# Nanobody designs against UPF0102 protein A3C11_02395

Target, UPF0102 protein A3C11_02395 from the Parcubacteria group: MPIANSKIGQIGEDEAVGTLESKGYRIVTRNYDSPMGEIDIVAEKGRKLYFVEVKTSLDTHRDAFSPEERVDKRKRRRLQGLCEMYLARERIDPHTEWQIDIIAVTLDKDGKNPHIEHIENAVWDYRGVSY

Starting nanobody, numbered sequentially along the chain: EVQLVESGGGLVQPGGSLRLSCVGSGRTSSIINVGWYRQAPGQEPEFLARIYSNGSTYYADSVKGRFTISRDLAKSTVYLQMDYLKPEDTAVYYCNAYLGLFRGEAWGQGTQVTVSS

Computed backbone of the complex, before any changes:
């Protein structure tokens, strides 16, 4: 595969943005940077925020579980903390509904022909009790 | 409220260039990102490009490589540089701003771009 890893990630993020916009989401920002890490995409739809992690891979054999299986417990906890920090830094009403989604983008070896899977609420389900 | 005014449209030959400007006034601090759209007669509006608060950009495939969105925050202005223009680019061009989280959007009145030989 001649395509660079940074190009693969950019292609995947662009595909995720396009998918979200086609589903009626408004993209608030991309690549939000902070001391705790980066949020790939922040989007809104209805009166709800969506923090979207984009996972891009080159794959000739697509397995429905592969992209989700890469988000372990430690990464899930870090993502939740990062999203809560976003709300605080941007002075967003703490009662605002939000969730973390994953968009898995699988490209062929040439970086083309994307297969996209949008996994809604991928991180919050074990922490559904509000504090 | 926010008001957006486009300028820079006009008549240009194929292969030529134009730079559109979108100047914001009013409560411009409420703007979180700005995009460009166009609409030809009898067609649905088409998204072209958007620039986000952190400076990152996104382009529609139809204009990628020919159009460049940029901004001057001090002037509350967003630009669309359009290069290698084709007759198919003939349309009214509109800028659009999202007005803070969950607060909707503002549209400019549009500027006509005509590409003809």
């Amino acid at each position: 595969m001649p395509i660079a890893n940074s190009k693969i990630g950019q292609i995947g993020e662009d595909e995720a943005v396009g998918t979200l916009e086609s589903k009626g989401y408004r993209i608030v920002t991309r690549n939000y940077d902070s001391p705790m890490g980066e949020i790939d995409i922040v989007a809104e739809k209805g009166r709800k925020l969506y923090f979207v992690e984009v996972k891009t891979s080159l794959d000739t054999h697509r397995d429905a579980f592969s992209p989700e299986e890469r988000v372990d417990k430690r990464k899930r906890r870090r993502l939740q903390g990062l999203c809560e920090m976003y709300l605080a830094r941007e002075r967003i009403d703490p009662h605002t509904e939000w969730q973390i989604d994953i968009i898995a983008v699988t490209l062929d070896k040439d970086g083309k022909n994307p297969h996209i899977e949008h996994i809604e609420n991928a991180v919050w389900d074990y922490r559904g009790v509000s504090y | 409220e926010v008001q957006l005014v486009e300028s820079g449209g006009g008549l240009v030959q194929p292969g030529g260039s134009l730079r559109l400007s979108c100047v914001g006034s009013g409560r411009t601090s409420s703007i979180i990102n700005v995009g460009w759209y166009r609409q030809a007669p009898g067609q649905e509006p088409e998204f072209l490009a958007r620039i986000y608060s952190n400076g990152s950009t996104y382009y529609a495939d139809s204009v990628k490589g020919r159009f460049t969105i940029s901004r001057d925050l001090a002037k509350s202005t967003v630009y669309l540089q359009m290069d290698y223009l084709k007759p198919e680019d003939t349309a009214v061009y509109y800028c659009n701003a999202y007005l803070g989280l969950f607060r909707g959007e503002a549209w400019g009145q549009g500027t006509q771009v005509t590409v003809s030989s």

All structures and binding changes here were predicted by computer, and none was measured experimentally.

## Design 1: Y58G + E105D

Binder Y58, in CDR2, lay against D14, V17 and G18 on a target helix, while E105, in CDR3, formed a salt bridge with target R26. The pair ranked better than the starting nanobody and became the incumbent.

G58 made no lasting contact, and D105 kept the salt bridge. Binder Y98 gained contact with target E44, while binder N33 lost its hydrogen bond to the target's I27 backbone. Removing a bulky ring or shortening the acid may have let CDR3 settle, but neither swap was tested alone.

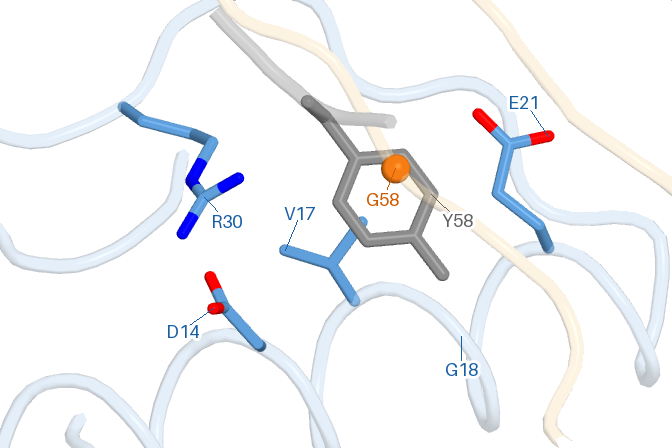
Y58G beside target D14, V17, G18, E21 and R30, with the old side chain gray, the new one orange and target residues blue. Each close-up shows one of several predicted models, with close polar atoms joined by dashes; the text goes by what most predictions agree on, which may be fewer bonds.

## Design 2: R50K + D105Q

Binder R50, in CDR2, paired with target E21 and sat near the like-charged R26, which was the salt-bridge partner of binder D105. This design scored far below the incumbent.

No reliable binding pose emerged. Glutamine gave up the charge facing R26, and lysine offers fewer hydrogen-bonding options than arginine, so either could have been responsible.

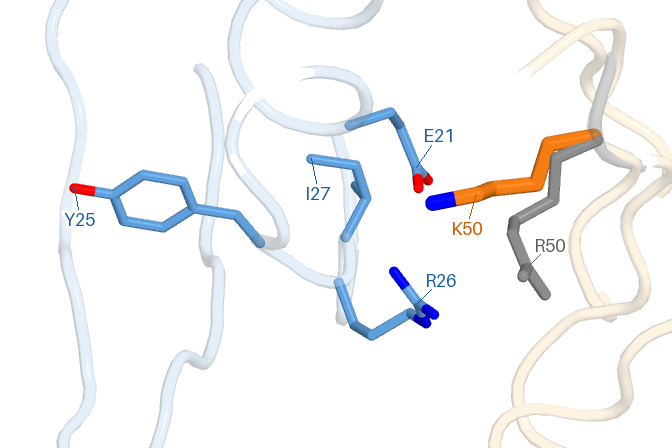
R50K with target E21, Y25, R26 and I27.

## Design 3: F102Q

Binder F102, in CDR3, rested against target E44, R47, K48 and T96, and its backbone hydrogen-bonded to E44. Glutamine here was predicted to be severely damaging.

The complex could not be modelled with confidence. Glutamine retains the same backbone groups, so the likely loss was the flat, nonpolar ring, which suits the carbon-rich stems of charged side chains.

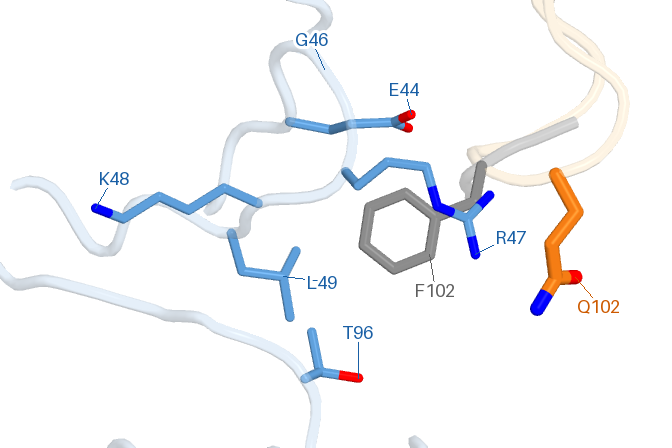
F102Q among target E44, G46, R47, K48, L49 and T96.

## Design 4: R50L

This swap replaced the binder arginine that bridged to target E21 near R26. The leucine variant was expected to be a weaker binder than the incumbent.

L50 still touched E21 but could not pair with its charge. The pose shifted, separating binder Y98 from target E44 and binder F102 from target K48. Binder D61 also moved away from the like-charged target E15. The salt bridge probably helped hold the original orientation.

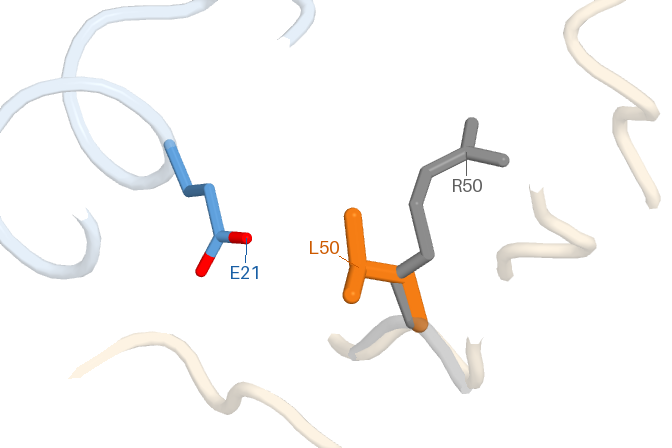
R50L next to target E21.

## Design 5: F102Y + D105E

Binder F102 contacted target E44, R47, K48 and T96, and binder D105 paired with target R26. Together the swaps ranked far worse than the incumbent.

The binder's placement became uncertain. Glutamate at 105 had bridged to R26 in the starting nanobody, which made the added hydroxyl at 102 the likelier cause, though this design did not isolate it.

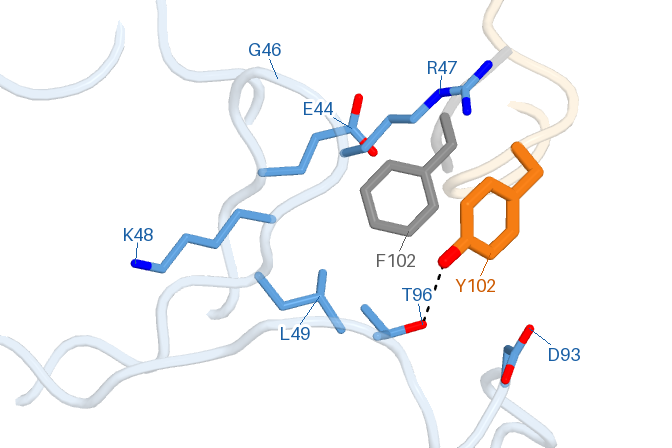
F102Y with target E44, G46, R47, K48, L49, D93 and T96.

## Design 6: Y52M + T57I

In CDR2, binder Y52 hydrogen-bonded to target E21 and leaned on I27, while T57 only grazed target R30. The variant was predicted to bind much more weakly than the incumbent.

It had no dependable pose. Methionine lacks both the ring and the hydroxyl of tyrosine, a plausible explanation, although the bulkier isoleucine at 57 may have contributed.

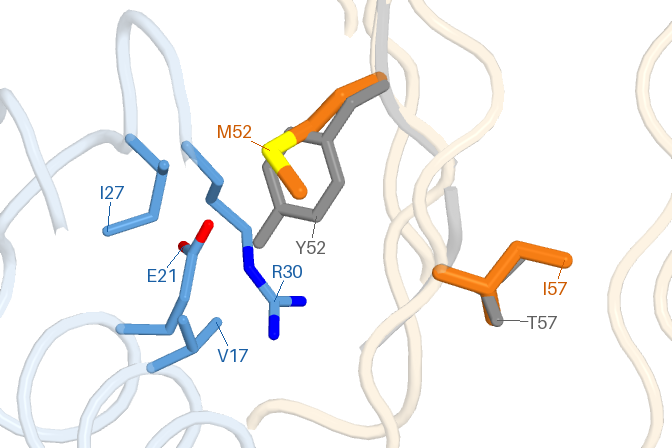
Y52M + T57I near target V17, E21, I27 and R30.

## Design 7: Y98D + L101Y

In CDR3, binder Y98 lay against target R26 and E44 and hydrogen-bonded to E44. Binder L101 nestled against target E44, L49 and I92. The combination scored below the incumbent.

The nanobody adopted a different pose, with D98 forming a salt bridge to R26 and the Y101 backbone hydrogen-bonding to E44. These polar links apparently did not repay the lost ring and leucine packing, but the cost could not be divided between the swaps.

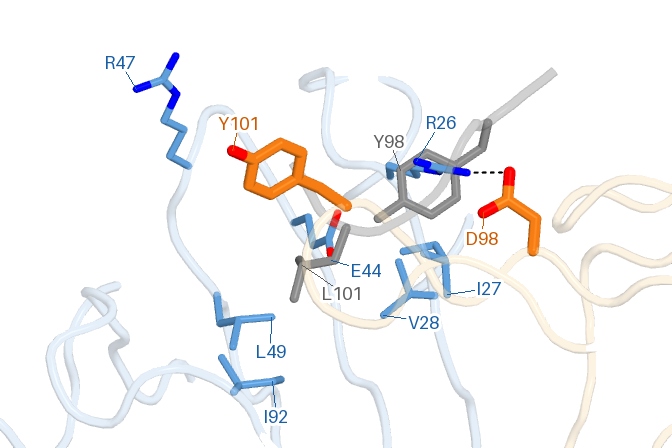
Y98D + L101Y with target R26, I27, V28, E44, R47, L49 and I92.

## Design 8: L101I

Binder L101, which touched target E44 and the nonpolar L49 and I92, was exchanged for its isomer. The swap was predicted to be highly damaging.

No convincing pose was found. Isoleucine is similarly hydrophobic but branches closer to the backbone, which suggested that the packing or the loop conformation depended on leucine's shape.

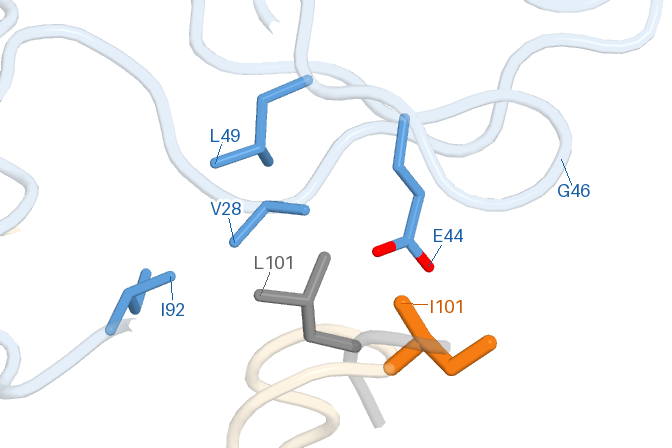
L101I beside target V28, E44, G46, L49 and I92.

## Design 9: I32R

Binder I32, in CDR1, had no persistent contact with the target. Arginine was predicted to be advantageous, and this design became the incumbent.

R32 made no lasting contact either, so the contacts did not explain the gain. An indirect effect on the loop or on overall charge was possible.

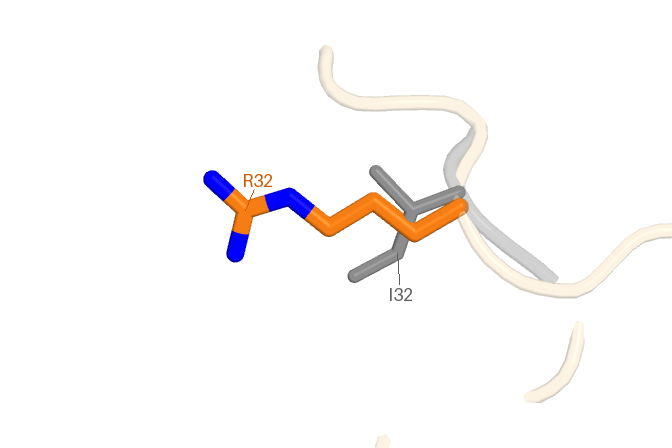
I32R, with no target residue close enough to draw.

## Design 10: Y52F + N54L

Binder Y52 rested on target I27, while its CDR2 neighbor N54 had no regular partner on the target. A much weaker binder than the incumbent was expected from this pair.

The modelled arrangement was unreliable. Phenylalanine kept the ring but lacked the hydroxyl that could reach target E21, and leucine put a nonpolar group at a polar loop position. Either might have mattered.

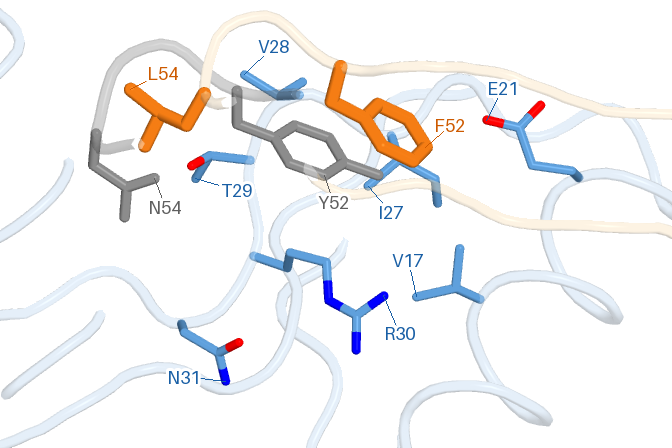
Y52F + N54L with target V17, E21, I27, V28, T29, R30 and N31.

## Design 11: T57V

Binder T57 brushed target R30 at the edge of the interface. Valine was predicted to be tolerated, ranking about level with the incumbent, and was not carried forward.

V57 had no consistent target contact, and binder F102 lost touch with target K48. The threonine hydroxyl seemed to contribute little.

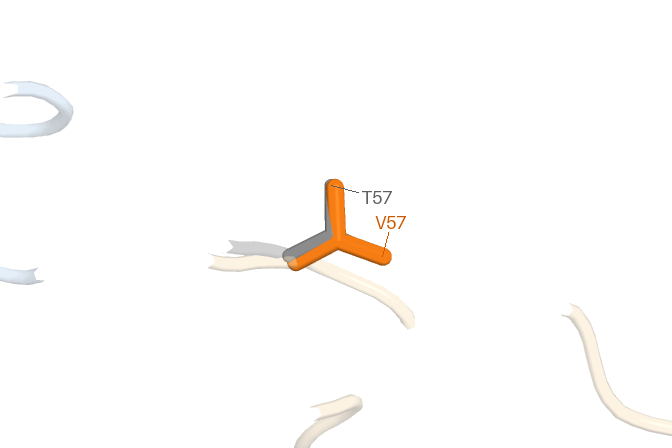
T57V, with no target residue within drawing range.

## Design 12: N54D + G58V

Neither N54 nor G58 in the binder's CDR2 held a contact with the target. The double swap was predicted to bind more tightly and took over as the incumbent.

V58 now met target V17, while D54 remained without a partner. Binder N96 gained a hydrogen bond to target R26, and binder F102 lost contact with target K48. Valine may have supplied nonpolar contact with the helix without the bulk of the original tyrosine, although D54 could have shared the credit.

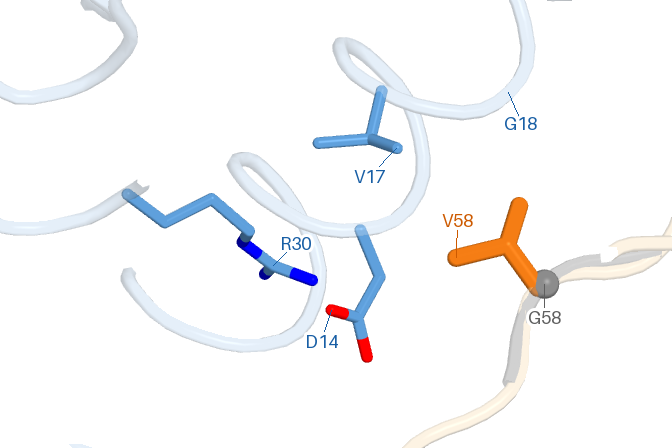
G58V facing target D14, V17, G18 and R30.

## Design 13: R50N

Binder R50 lay against target E21 and formed a salt bridge with it, still close to target R26. Asparagine scored about the same as the incumbent, which stayed in place.

The pose was different, however, with N50 touching target A88 and hydrogen-bonding to its backbone. The tie probably reflected an alternative way of docking, so it did not show that the original pose could spare the arginine.

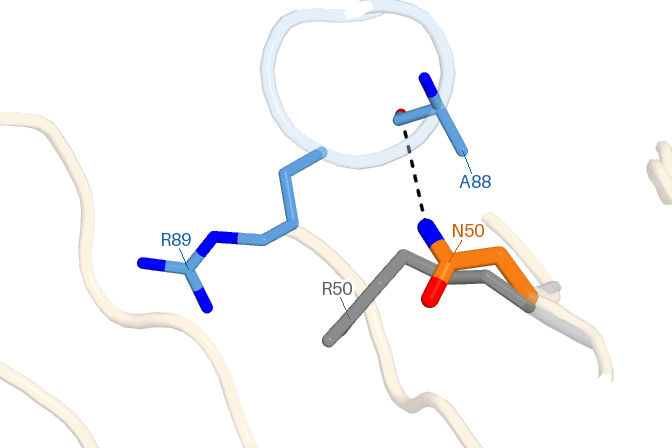
R50N with target A88 and R89.

## Design 14: G100Q

Binder G100, in CDR3, made only glancing contact with target E44. With glutamine there, the design ranked far worse than the incumbent.

It could not be placed on the target with confidence. So faint a contact did not explain the loss, but glycine may have allowed a backbone turn that positioned L101 and F102.

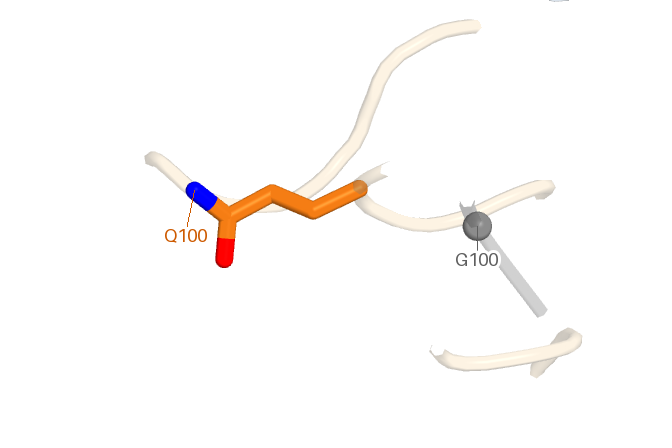
G100Q, with no target residue near enough to show.

## Design 15: R103S

Binder R103 followed F102 in CDR3 and had no stable target contact. The serine variant scored above the incumbent and replaced it.

S103 did not engage the target either, leaving no contact to account for the gain. Removing a long, positive side chain from a loop that bound near target R47 may have helped indirectly.

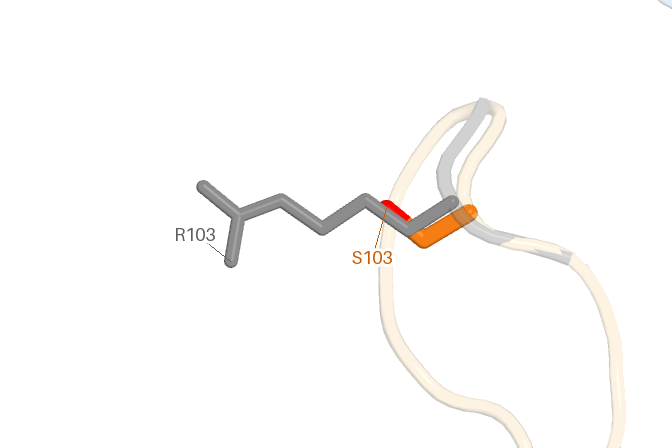
R103S, with no target residue close enough to appear.

## Design 16: L101R

In the incumbent, binder L101 sat against target E44 and I92. Arginine was predicted to make binding far weaker.

No trustworthy pose resulted, even though E44 offered an opposite charge. As with isoleucine, the site appeared to need leucine's particular fit, and a long, charged side chain would suit I92 poorly.

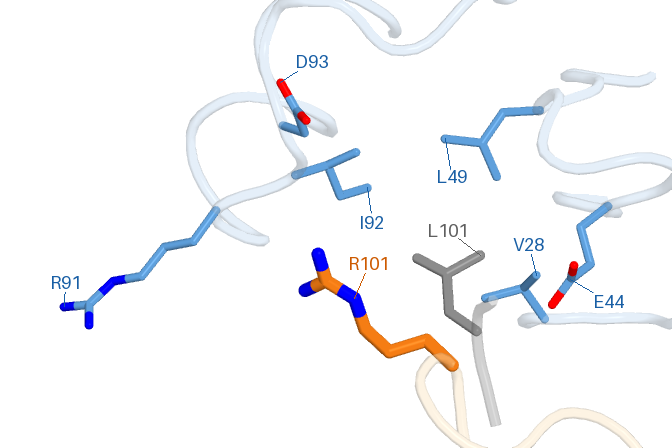
L101R among target V28, E44, L49, R91, I92 and D93.

## Design 17: F102Y

Binder F102 now contacted target E44, R47, L49 and T96 and retained its backbone hydrogen bond to E44. Tyrosine, this time on its own, scored far below the incumbent.

The pose was again uncertain. The hydroxyl alone was enough to do this, perhaps because it lacked room or a hydrogen-bonding partner, supporting the reading of design 5.

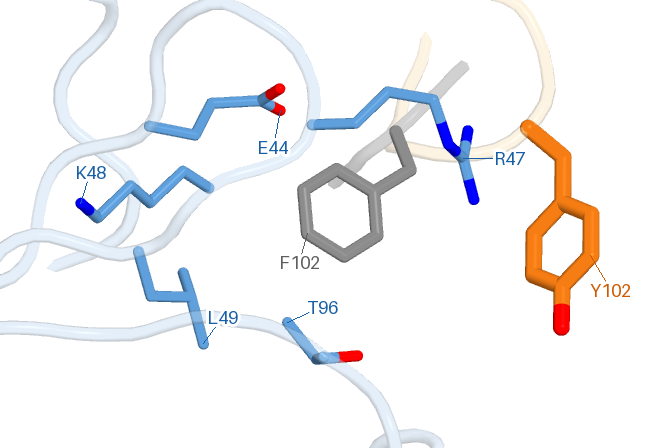
F102Y beside target E44, R47, K48, L49 and T96.

## Design 18: Y98R

Binder Y98 spanned target R26 and E44 and hydrogen-bonded to the latter. The swap was predicted to be damaging and was not kept.

R98 formed a salt bridge with target E21 and a hydrogen bond to the I27 backbone, but lay against the like-charged R26 and no longer reached E44. Binder R32 gained contact with target V28, and binder N33 hydrogen-bonded to the I27 and V28 backbone. Meanwhile, binder Y37 lost its hydrogen bond to target R26, and binder F47 left target S22. Tyrosine probably fitted better because it could engage both R26 and E44 without repelling either.

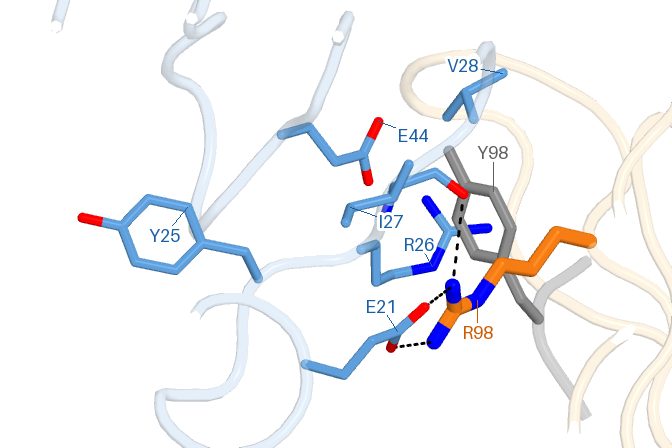
Y98R with target E21, Y25, R26, I27, V28 and E44.

## The final design

Design 15 was the overall best, carrying I32R, N54D, Y58V, R103S and E105D relative to the starting nanobody. It ranked far better than the start and had a confidently predicted interface.

Final sequence: EVQLVESGGGLVQPGGSLRLSCVGSGRTSSIRNVGWYRQAPGQEPEFLARIYSDGSTVYADSVKGRFTISRDLAKSTVYLQMDYLKPEDTAVYYCNAYLGLFSGDAWGQGTQVTVSS

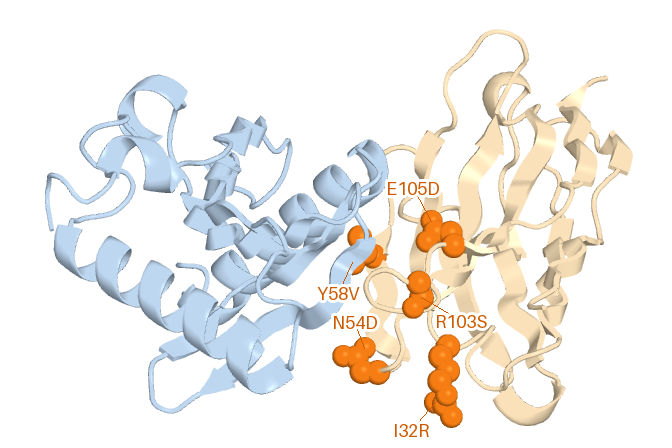
The final complex, with the target pale blue, the binder pale orange and the side chains that differ from the start as orange spheres.

## What this target wants from a binder

The predictions favored a precisely shaped CDR3 tip: glycine at 100, leucine at 101 against target E44 and I92, and phenylalanine at 102 against target E44, R47, L49 and T96. Even the conservative L101I and F102Y were poorly tolerated.

Around target R26, they favored the neutral aromatic Y98 and an acid at binder 105, with hydrogen bonds from binder Y37 and N96. On the target helix, binder R50 and Y52 engaged E21, and a compact nonpolar V58 met V17. The binder's framework added F47 against target E21 and S22, and K64 paired with target E15.

Away from direct contact, the predictions preferred R32 and S103 in the binder, while D54 was only assessed alongside V58. They argued against a charge at 98, leucine at 50, and trading close-fitting ring or leucine contacts for new polar bonds.